The target is the HicB-like antitoxin of toxin-antitoxin system domain-containing protein from Candidatus Shapirobacteria.

Target sequence, possibly a single domain: MVNQSFKIILEQDEDGVFVASVPAVPGCFAEGKTYEKVMENIKEALSLCLDVANKDKDYHAKIDWSDGNKSKFFGIVNLNMPMLAC

Starting nanobody binder, numbered sequentially along the chain: QVQLQESGGGLVQAGGSLRLSCAASERLSSSFIVGWFRQGPGKEREFAAAISWGGGKTYYADSVKGRFTISRDNDKNTVYLQMNSLKPDDTAVYYCAAGDLRGGGFTLSPRYIDYWGQGTQVTVSS

Computed backbone of the complex, before any changes:
Amino acid sequence: MVNQSFKIILEQDEDGVFVASVPAVPGCFAEGKTYEKVMENIKEALSLCLDVANKDKDYHAKIDWSDGNKSKFFGIVNLNMPMLAC
Amino acid sequence: QVQLQESGGGLVQAGGSLRLSCAASERLSSSFIVGWFRQGPGKEREFAAAISWGGGKTYYADSVKGRFTISRDNDKNTVYLQMNSLKPDDTAVYYCAAGDLRGGGFTLSPRYIDYWGQGTQVTVSS
Repeated sequence: MVNQSFKIILEQDEDGVFVASVPAVPGCFAEGKTYEKVMENIKEALSLCLDVANKDKDYHAKIDWSDGNKSKFFGIVNLNMPMLAC
Repeated sequence: QVQLQESGGGLVQAGGSLRLSCAASERLSSSFIVGWFRQGPGKEREFAAAISWGGGKTYYADSVKGRFTISRDNDKNTVYLQMNSLKPDDTAVYYCAAGDLRGGGFTLSPRYIDYWGQGTQVTVSS
């Protein structure tokens, strides 16, 4: 009934590879050579992690489920990058 | 410490099938994700398929979707990769991979994988 949402941190390493993580969900990471691919991969990684949480109570307890029910907006922006416009 | 041992690799004609197995050295908890990566000649190691150990949820790379099937047998501590309609581009060393989400993690990339097998060679002749 209620949709569960999670914040994602997206970074790009020195080789240009995108790396995504879900801070509220331990062990949930993905990477991709494009923004579109990493976003697809992190969704699937999260889906696998949530399936594990559904079957393992100890892992379920490690997830911060409060993110999904808060209306708070949170953004991370690197404003000092000479090649970025925010 | 989990040790992973692959088997089932070999030489096969294009269009053929192979079944890979990966046995874990100890019982895996429901917090594990297990999967397969592959590394073709001159390529980086890439994700192929994954399954959650407890729930059996699967995910596949686009390049193998519809042709490969991952499954597991919790009682035998074994994960399988059924590879059908094989193409020469499927030629690679196939690595079993596992991660415990409570301790480290499992990703759709090789970056954050807790445990790797030694790899098994699959060669698809044209």

All structures and outcomes here are computed predictions, untested by experiment.

## Round 1

Binder Phe32 grazes target Val52, binder Tyr59 rests against target Glu44 and Leu48, and binder Tyr112 meets target Phe29. What are F32R, Y59R and Y112F likely to do to binding?

Result: Likely diminish it, by prediction, so the starting design remains the incumbent. The variant has no reliable pose to explain why.

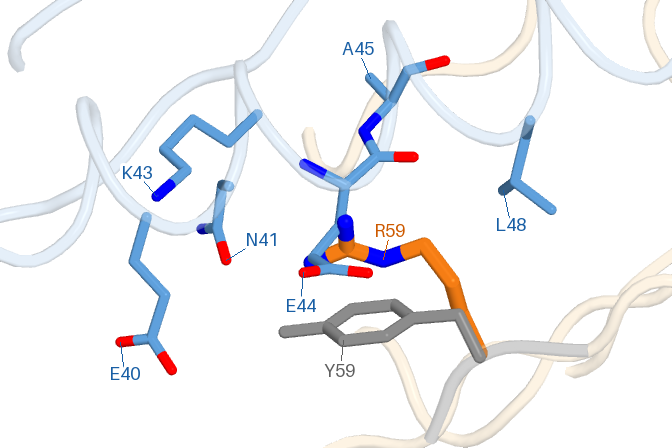
Y59R overlaid on the earlier pose, old side chain gray and new orange, with target Glu40, Asn41, Lys43, Glu44, Ala45 and Leu48 in blue. Each close-up shows one of several predicted models, with close polar atoms joined by dashes; the description keeps to bonds found in a majority of the models.

## Round 2

Binder Ser31 hydrogen-bonds through its backbone to target Asp56, and binder Leu108 lies against target Asn41, Glu44 and Ala45. What happens to binding with S31L and L108V?

Result: Predicted binding decreases, and the incumbent stays. The variant cannot be placed with confidence, leaving the cause open.

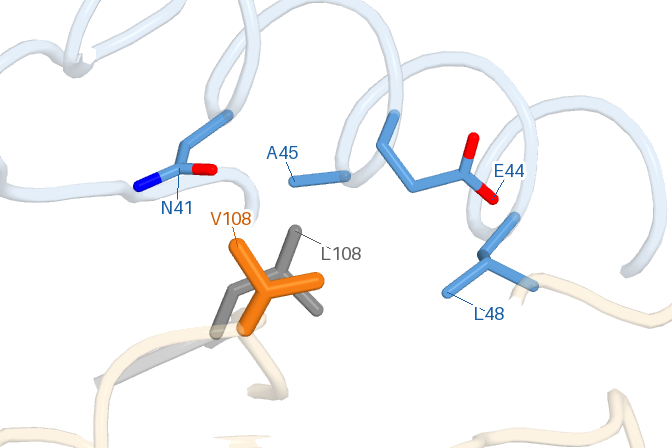
L108V with target Asn41, Glu44, Ala45 and Leu48.

## Round 3

In the binder's CDR2, Ser52 hydrogen-bonds to target Asp51; in CDR3, Phe106 brushes target Gly27 and Phe29. Say we introduce S52T and F106L: gain, loss or no real change?

Result: A predicted gain, and both edits carry forward. Thr52 keeps the hydrogen bond and adds packing against target Leu48, Asp51 and Val52. Leu106 settles on target Phe29, while binder Thr107 trades packing there for a bond to its backbone. Threonine's extra methyl plausibly suits the partly hydrophobic helix, though either edit could be responsible.

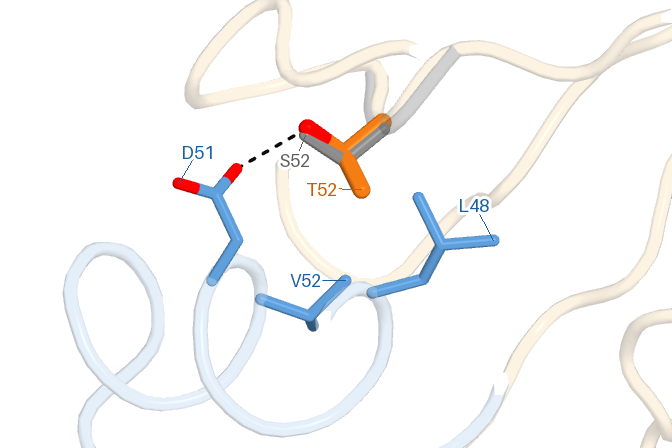
S52T with target Leu48, Asp51 and Val52.

## Round 4

In the binder's CDR1, the Ser31 backbone bonds to target Asp56, and Phe32 skims target Val52. Does a variant with S31T and F32L bind better or worse than the incumbent?

Result: Far worse, by prediction, and neither edit is kept. No dependable pose emerges to explain the cost of these modest substitutions.

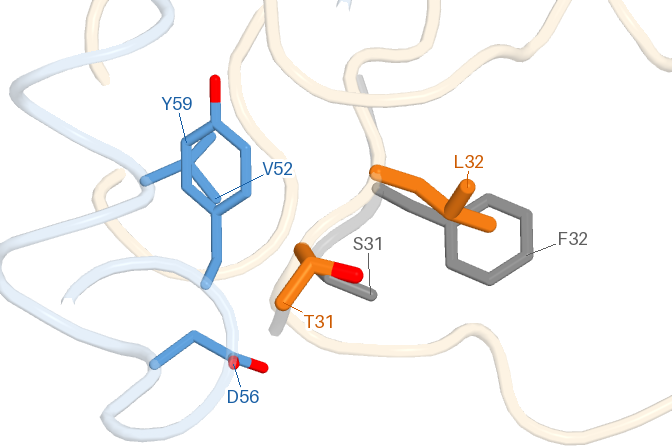
S31T and F32L overlaid on the earlier pose, with target Val52, Asp56 and Tyr59.

## Round 5

Binder Tyr59 now hydrogen-bonds to target Asn41 and contacts target Glu44 and Leu48. Binder Arg111 forms salt bridges with target Asp13 and Glu31. Rank Y59S plus R111L against the incumbent: which binds more strongly?

Result: The variant is predicted to be stronger and becomes the incumbent. Ser59 hydrogen-bonds to target Glu44 and still touches target Leu48, while Leu111 only grazes target Glu31. A small hydroxyl side chain may suit the acidic Glu44, and the lost salt bridges appear dispensable here.

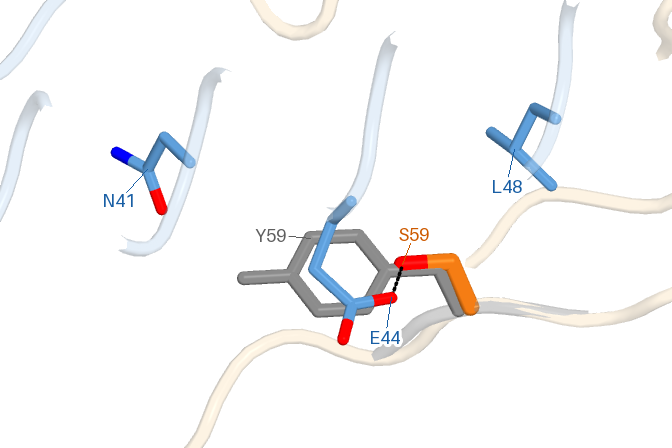
Y59S with target Asn41, Glu44 and Leu48.

## Round 6

In the binder's CDR3, Leu101 nestles against target Cys49, Val52 and Tyr59, Gly104 brushes target Gly27, and Leu108 meets target Asn41. Are L101V, G104P and L108I an improvement or a regression?

Result: A large predicted regression; the incumbent stands. Val101 no longer reaches target Cys49, Pro104 makes no lasting contact, and Ile108 keeps target Asn41. Binder Ser31 also loses its bond to target Asp56. A shorter side chain and a stiffer loop may both disturb the fit.

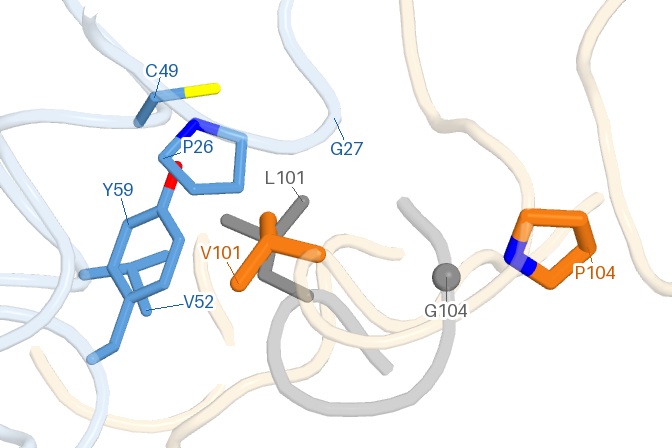
L101V and G104P with target Pro26, Gly27, Cys49, Val52 and Tyr59.

## Round 7

Binder Gly55 skims target Asp51 and Lys55, and binder Leu111 skims target Glu31. Binder Lys57 hydrogen-bonds to target Ser47 and lies along target Leu48 and Asp51. What are G55Y, K57N and L111Y likely to do to binding?

Result: They are predicted to diminish it greatly, so all are dropped. Tyr55 contacts target Asp51, Asn54 and Lys55, and Tyr111 contacts target Glu31, but Asn57 retains only target Asp51. Losing lysine's reach may outweigh the added aromatic packing.

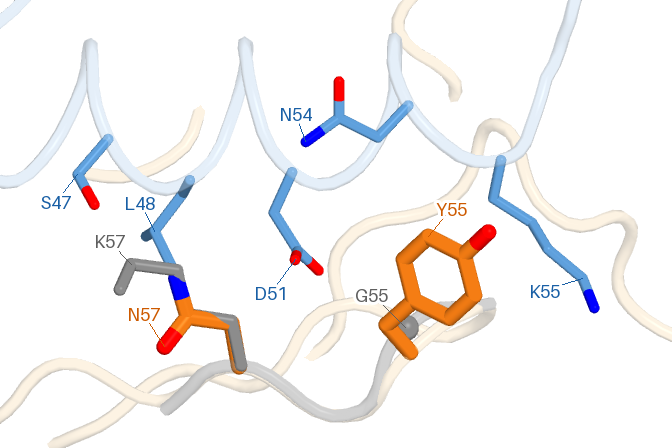
K57N and G55Y with target Ser47, Leu48, Asp51, Asn54 and Lys55.

## Round 8

Binder Thr107 rests on target Phe29, and binder Leu111 grazes target Glu31. What happens to binding with T107Y and L111A?

Result: Predicted binding stays about the same, and the incumbent is retained. Tyr107 only brushes target Gly27 and Phe29, and Ala111 has no stable contact. Packing gained by binder Leu106 and Leu108 may offset that lost by binder Ile33 and Ser109.

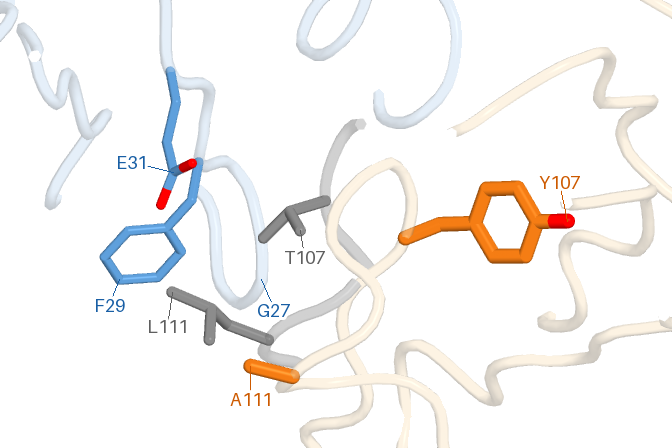
T107Y and L111A with target Gly27, Phe29 and Glu31.

## Round 9

Binder Ser30 hydrogen-bonds to target Asp56 and the backbone of target Lys55; the binder's Ser31 backbone also engages that aspartate. Say we make S30E and S31T: gain, loss or no real change?

Result: A large predicted loss, so both are discarded. Thr31 touches target Val52 and Asp56, Glu30 makes only glancing contact, and those hydrogen bonds vanish. Glutamate is probably a poor replacement for a small hydrogen-bond donor beside an aspartate.

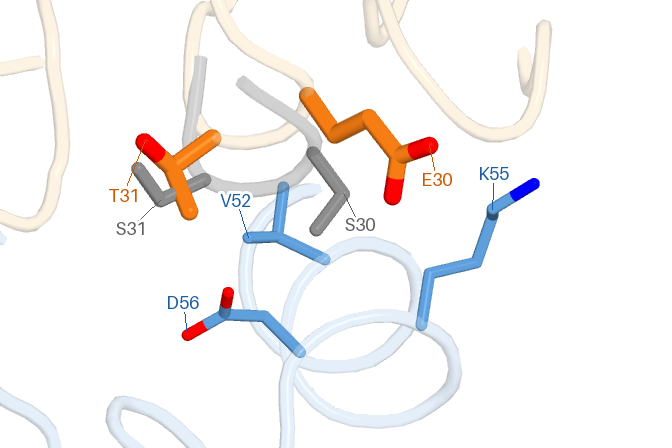
S30E and S31T with target Val52, Lys55 and Asp56.

## Round 10

Binder Arg102 forms salt bridges with target Asp56 and Asp58 and leans on target Tyr59. Binder Pro110 and Asp114 make no lasting target contact. Does a variant with R102L, P110R and D114G bind the target better or worse than the incumbent?

Result: Better; predicted binding improves, and all three carry forward. Leu102 lies against target Asp58, Tyr59 and Lys62. Arg110 forms salt bridges with target Asp13 and Glu31 and bonds to the latter through its backbone, while Gly114 stays out of contact. A positive charge plausibly suits these acidic strands, though its contribution is not isolated.

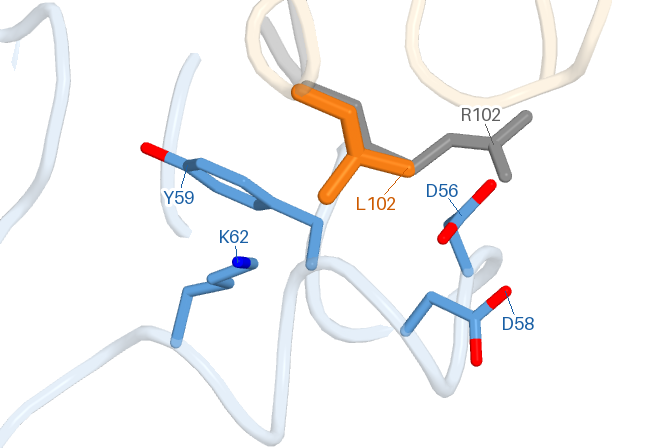
R102L with target Asp56, Asp58, Tyr59 and Lys62.

## Round 11

Binder Thr58 lightly touches target Leu48, as binder Leu111 does target Glu31. Which binds more strongly, the incumbent or a variant with T58L and L111R?

Result: The incumbent, by a wide predicted margin, so it stays. Leu58 has no stable contact. Arg111 pairs with target Asp13 and Glu31, but binder Arg110 loses its bridge to that aspartate. The adjacent arginines may compete for one acidic patch.

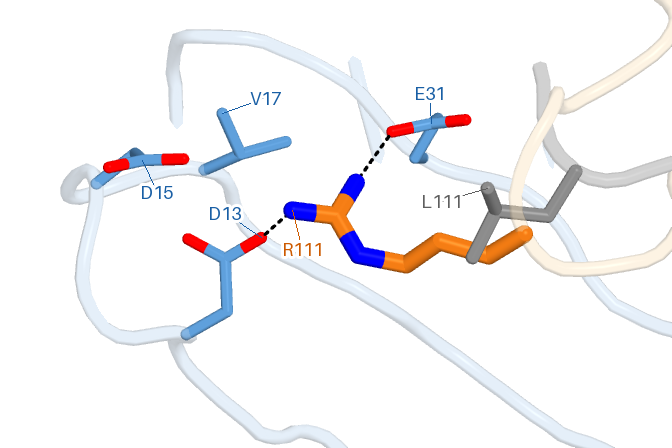
L111R with target Asp13, Asp15, Val17 and Glu31.

## Round 12

Binder Leu101 contacts target Cys49, Val52 and Tyr59, and binder Leu106 covers target Gly27 and Phe29. Is L101I with L106V an improvement or a regression?

Result: A predicted regression, and both leucines remain. Ile101 loses target Val52, while Val106 exchanges packing for backbone hydrogen bonds with target Gly27 and Phe29. Side chains that branch close to the backbone may fill these sites less well than leucine.

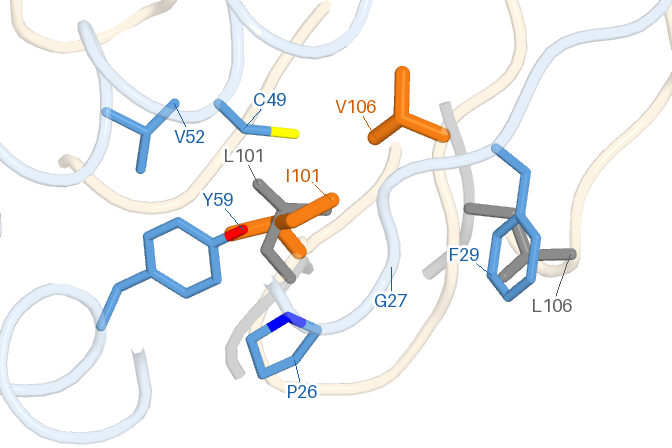
L101I and L106V with target Pro26, Gly27, Phe29, Cys49, Val52 and Tyr59.

## Round 13

On the binder, the Ser31 backbone bonds to target Asp56, Thr58 grazes target Leu48, and Ser109 hydrogen-bonds to target Glu31. What are S31G, T58R and S109F likely to do to binding?

Result: They are expected to diminish it sharply; the incumbent holds. Phenylalanine lacks serine's hydrogen-bonding hydroxyl, but without a trustworthy pose that explanation is only a guess.

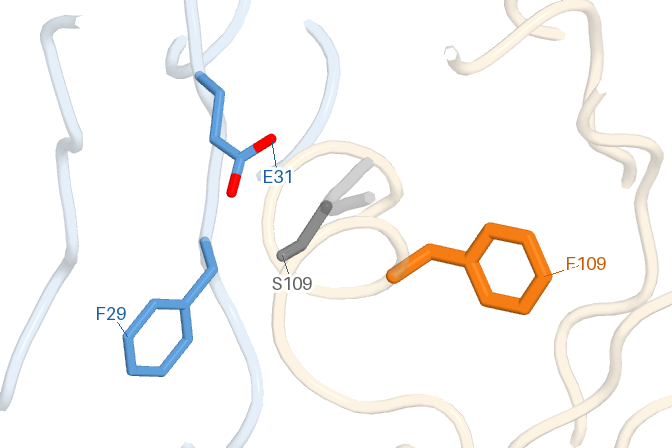
S109F overlaid on the earlier pose, with target Phe29 and Glu31.

## Round 14

Binder Ser31 makes its backbone bond to target Asp56, and binder Lys57 spans target Ser47, Leu48 and Asp51. What happens to binding with S31D and K57R?

Result: Predicted binding decreases steeply, and neither edit is kept. Arg57 preserves lysine's contacts and adds a salt bridge with target Glu44. Asp31 keeps the backbone bond but puts negative charge beside target Asp56, a repulsion that may outweigh the new bridge.

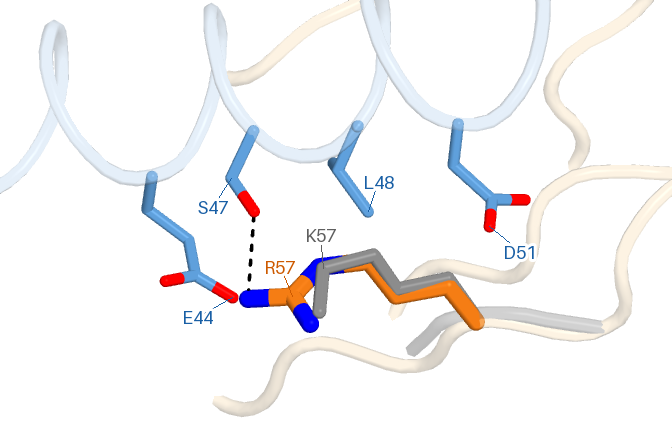
K57R with target Glu44, Ser47, Leu48 and Asp51.

## Round 15

Binder Phe32 brushes target Val52, and binder Leu102 sits against target Asp58, Tyr59 and Lys62. Say we introduce F32P and L102P: gain, loss or no real change?

Result: A large predicted loss, leaving the incumbent in place. No reliable pose is found. Proline restricts the backbone and could distort either loop, though no contacts confirm this.

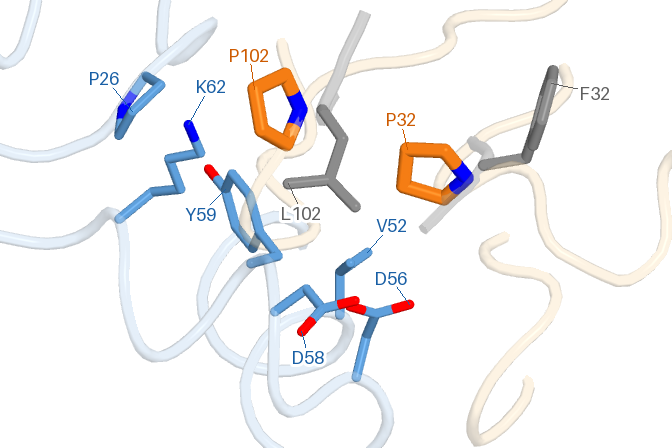
L102P and F32P overlaid on the earlier pose, with target Pro26, Val52, Asp56, Asp58, Tyr59 and Lys62.

## Round 16

On the binder, Ser30 bonds to target Lys55 and Asp56, Leu101 contacts target Cys49, Val52 and Tyr59, and Thr107 bonds to the target backbone at Gly27 and Phe29. Would a variant carrying S30Y, L101H and T107V bind the target better or worse than the incumbent?

Result: Far worse in the prediction, and all are dropped. The pose is uncertain, so polar histidine at a hydrophobic site is just one possible cause.

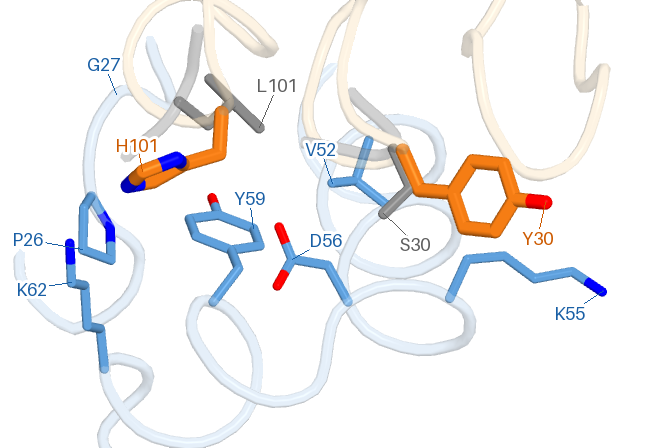
L101H and S30Y with target Pro26, Gly27, Val52, Lys55, Asp56, Tyr59 and Lys62.

## Round 17

On the binder, Ser31 bonds to target Asp56, Gly55 skims target Asp51 and Lys55, and Arg110 pairs with target Asp13 and Glu31. How does a variant with S31F, G55D and R110W rank against the incumbent?

Result: The incumbent is predicted to bind much more strongly and stays. The variant cannot be placed reliably, but removing a positive charge and adding a negative one plausibly suits this acidic surface poorly.

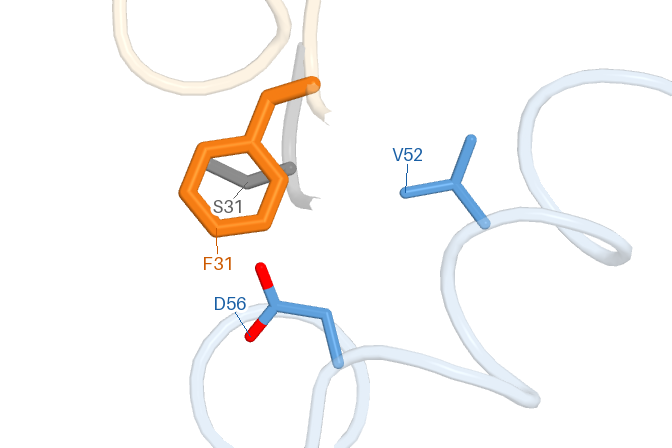
S31F with target Val52 and Asp56.

## Round 18

Binder Leu102 contacts target Asp58, Tyr59 and Lys62, and binder Thr107 bonds to target Gly27 and Phe29. Binder Leu108 sits among target Ala30, Glu44, Ala45 and Leu48. Are L102G, T107R and L108F an improvement or a regression?

Result: A large predicted regression; none is kept. Gly102 makes only a backbone bond to target Lys62. Arg107 rests on target Phe29 without the hydrogen bonds, and Phe108 merely grazes that residue, suggesting its ring does not fit leucine's niche.

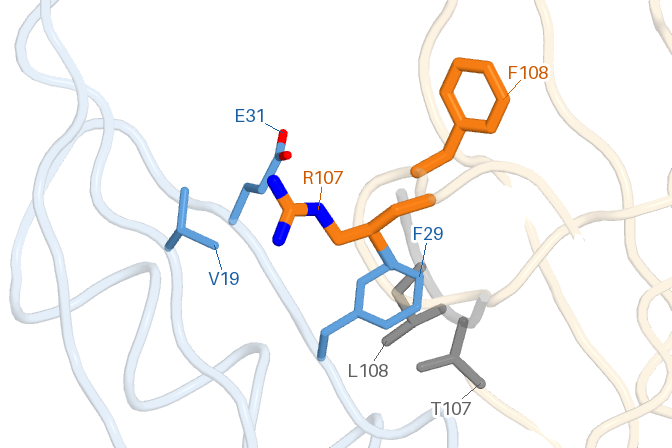
L108F and T107R, the old binder overlaid on the new pose, with target Val19, Phe29 and Glu31.

## Round 19

Binder Gly55 brushes target Asp51 and Lys55, and binder Arg110 forms salt bridges with target Asp13 and Glu31. What are G55H and R110H likely to do to binding?

Result: They are predicted to diminish it, so the incumbent stays. His55 hydrogen-bonds to target Asp51 and contacts target Asn54 and Lys55, but binder Ser30 loses its hold on that lysine. His110 only skims target Glu31, probably being too short and too weakly charged to replace arginine.

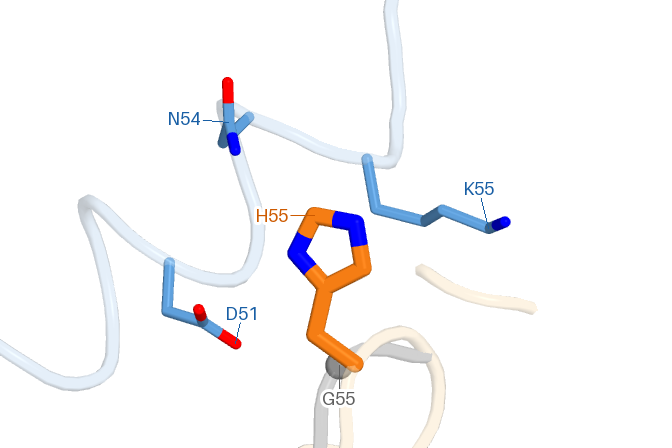
G55H with target Asp51, Asn54 and Lys55.

## What the target wants

The best design is the incumbent from round 10, carrying S52T, Y59S, R102L, F106L, P110R, R111L and D114G. It is predicted to bind far better than the starting design.

Final sequence: QVQLQESGGGLVQAGGSLRLSCAASERLSSSFIVGWFRQGPGKEREFAAAITWGGGKTSYADSVKGRFTISRDNDKNTVYLQMNSLKPDDTAVYYCAAGDLLGGGLTLSRLYIGYWGQGTQVTVSS

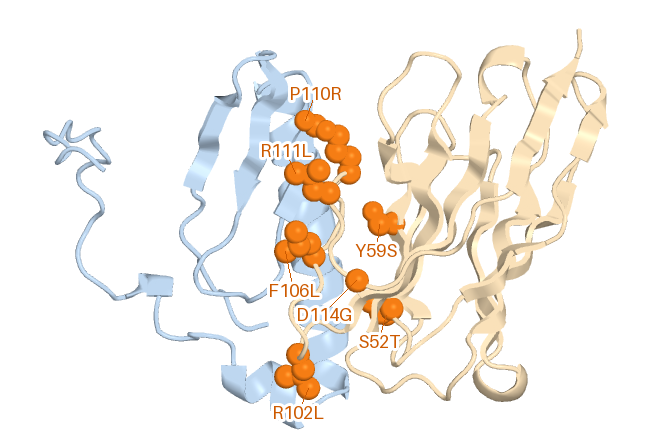
The final complex, target pale blue and binder pale orange, with side chains that differ from the start as orange spheres.

Every round combines edits, so preferences at single positions are inferences. In the binder's CDR3, the predictions favor leucines: Leu101 against target Cys49, Val52 and Tyr59, Leu102 beside it, Leu106 on target Phe29, and Leu108 by target Ala45 and Leu48. Binder Thr107 bonds to the target backbone, though it appears replaceable. Binder Ser109 offers a hydrogen bond to target Glu31, and a single arginine, at binder position 110, pairs with target Asp13 and Glu31.

In CDR1 and CDR2, they favor small hydroxyl-bearing residues: Ser30 and Ser31 at target Asp56, Thr52 at target Asp51, and Ser59 at target Glu44. Binder Ile33 adds hydrophobic packing, and the long binder Lys57 reaches target Ser47.

The predictions disfavor variants that put acidic residues beside target Asp56, add a second arginine at binder position 111, introduce prolines into the binding loops, enlarge binder Gly55, or replace binder Ser31, Phe32, Leu101 or Leu108, even conservatively.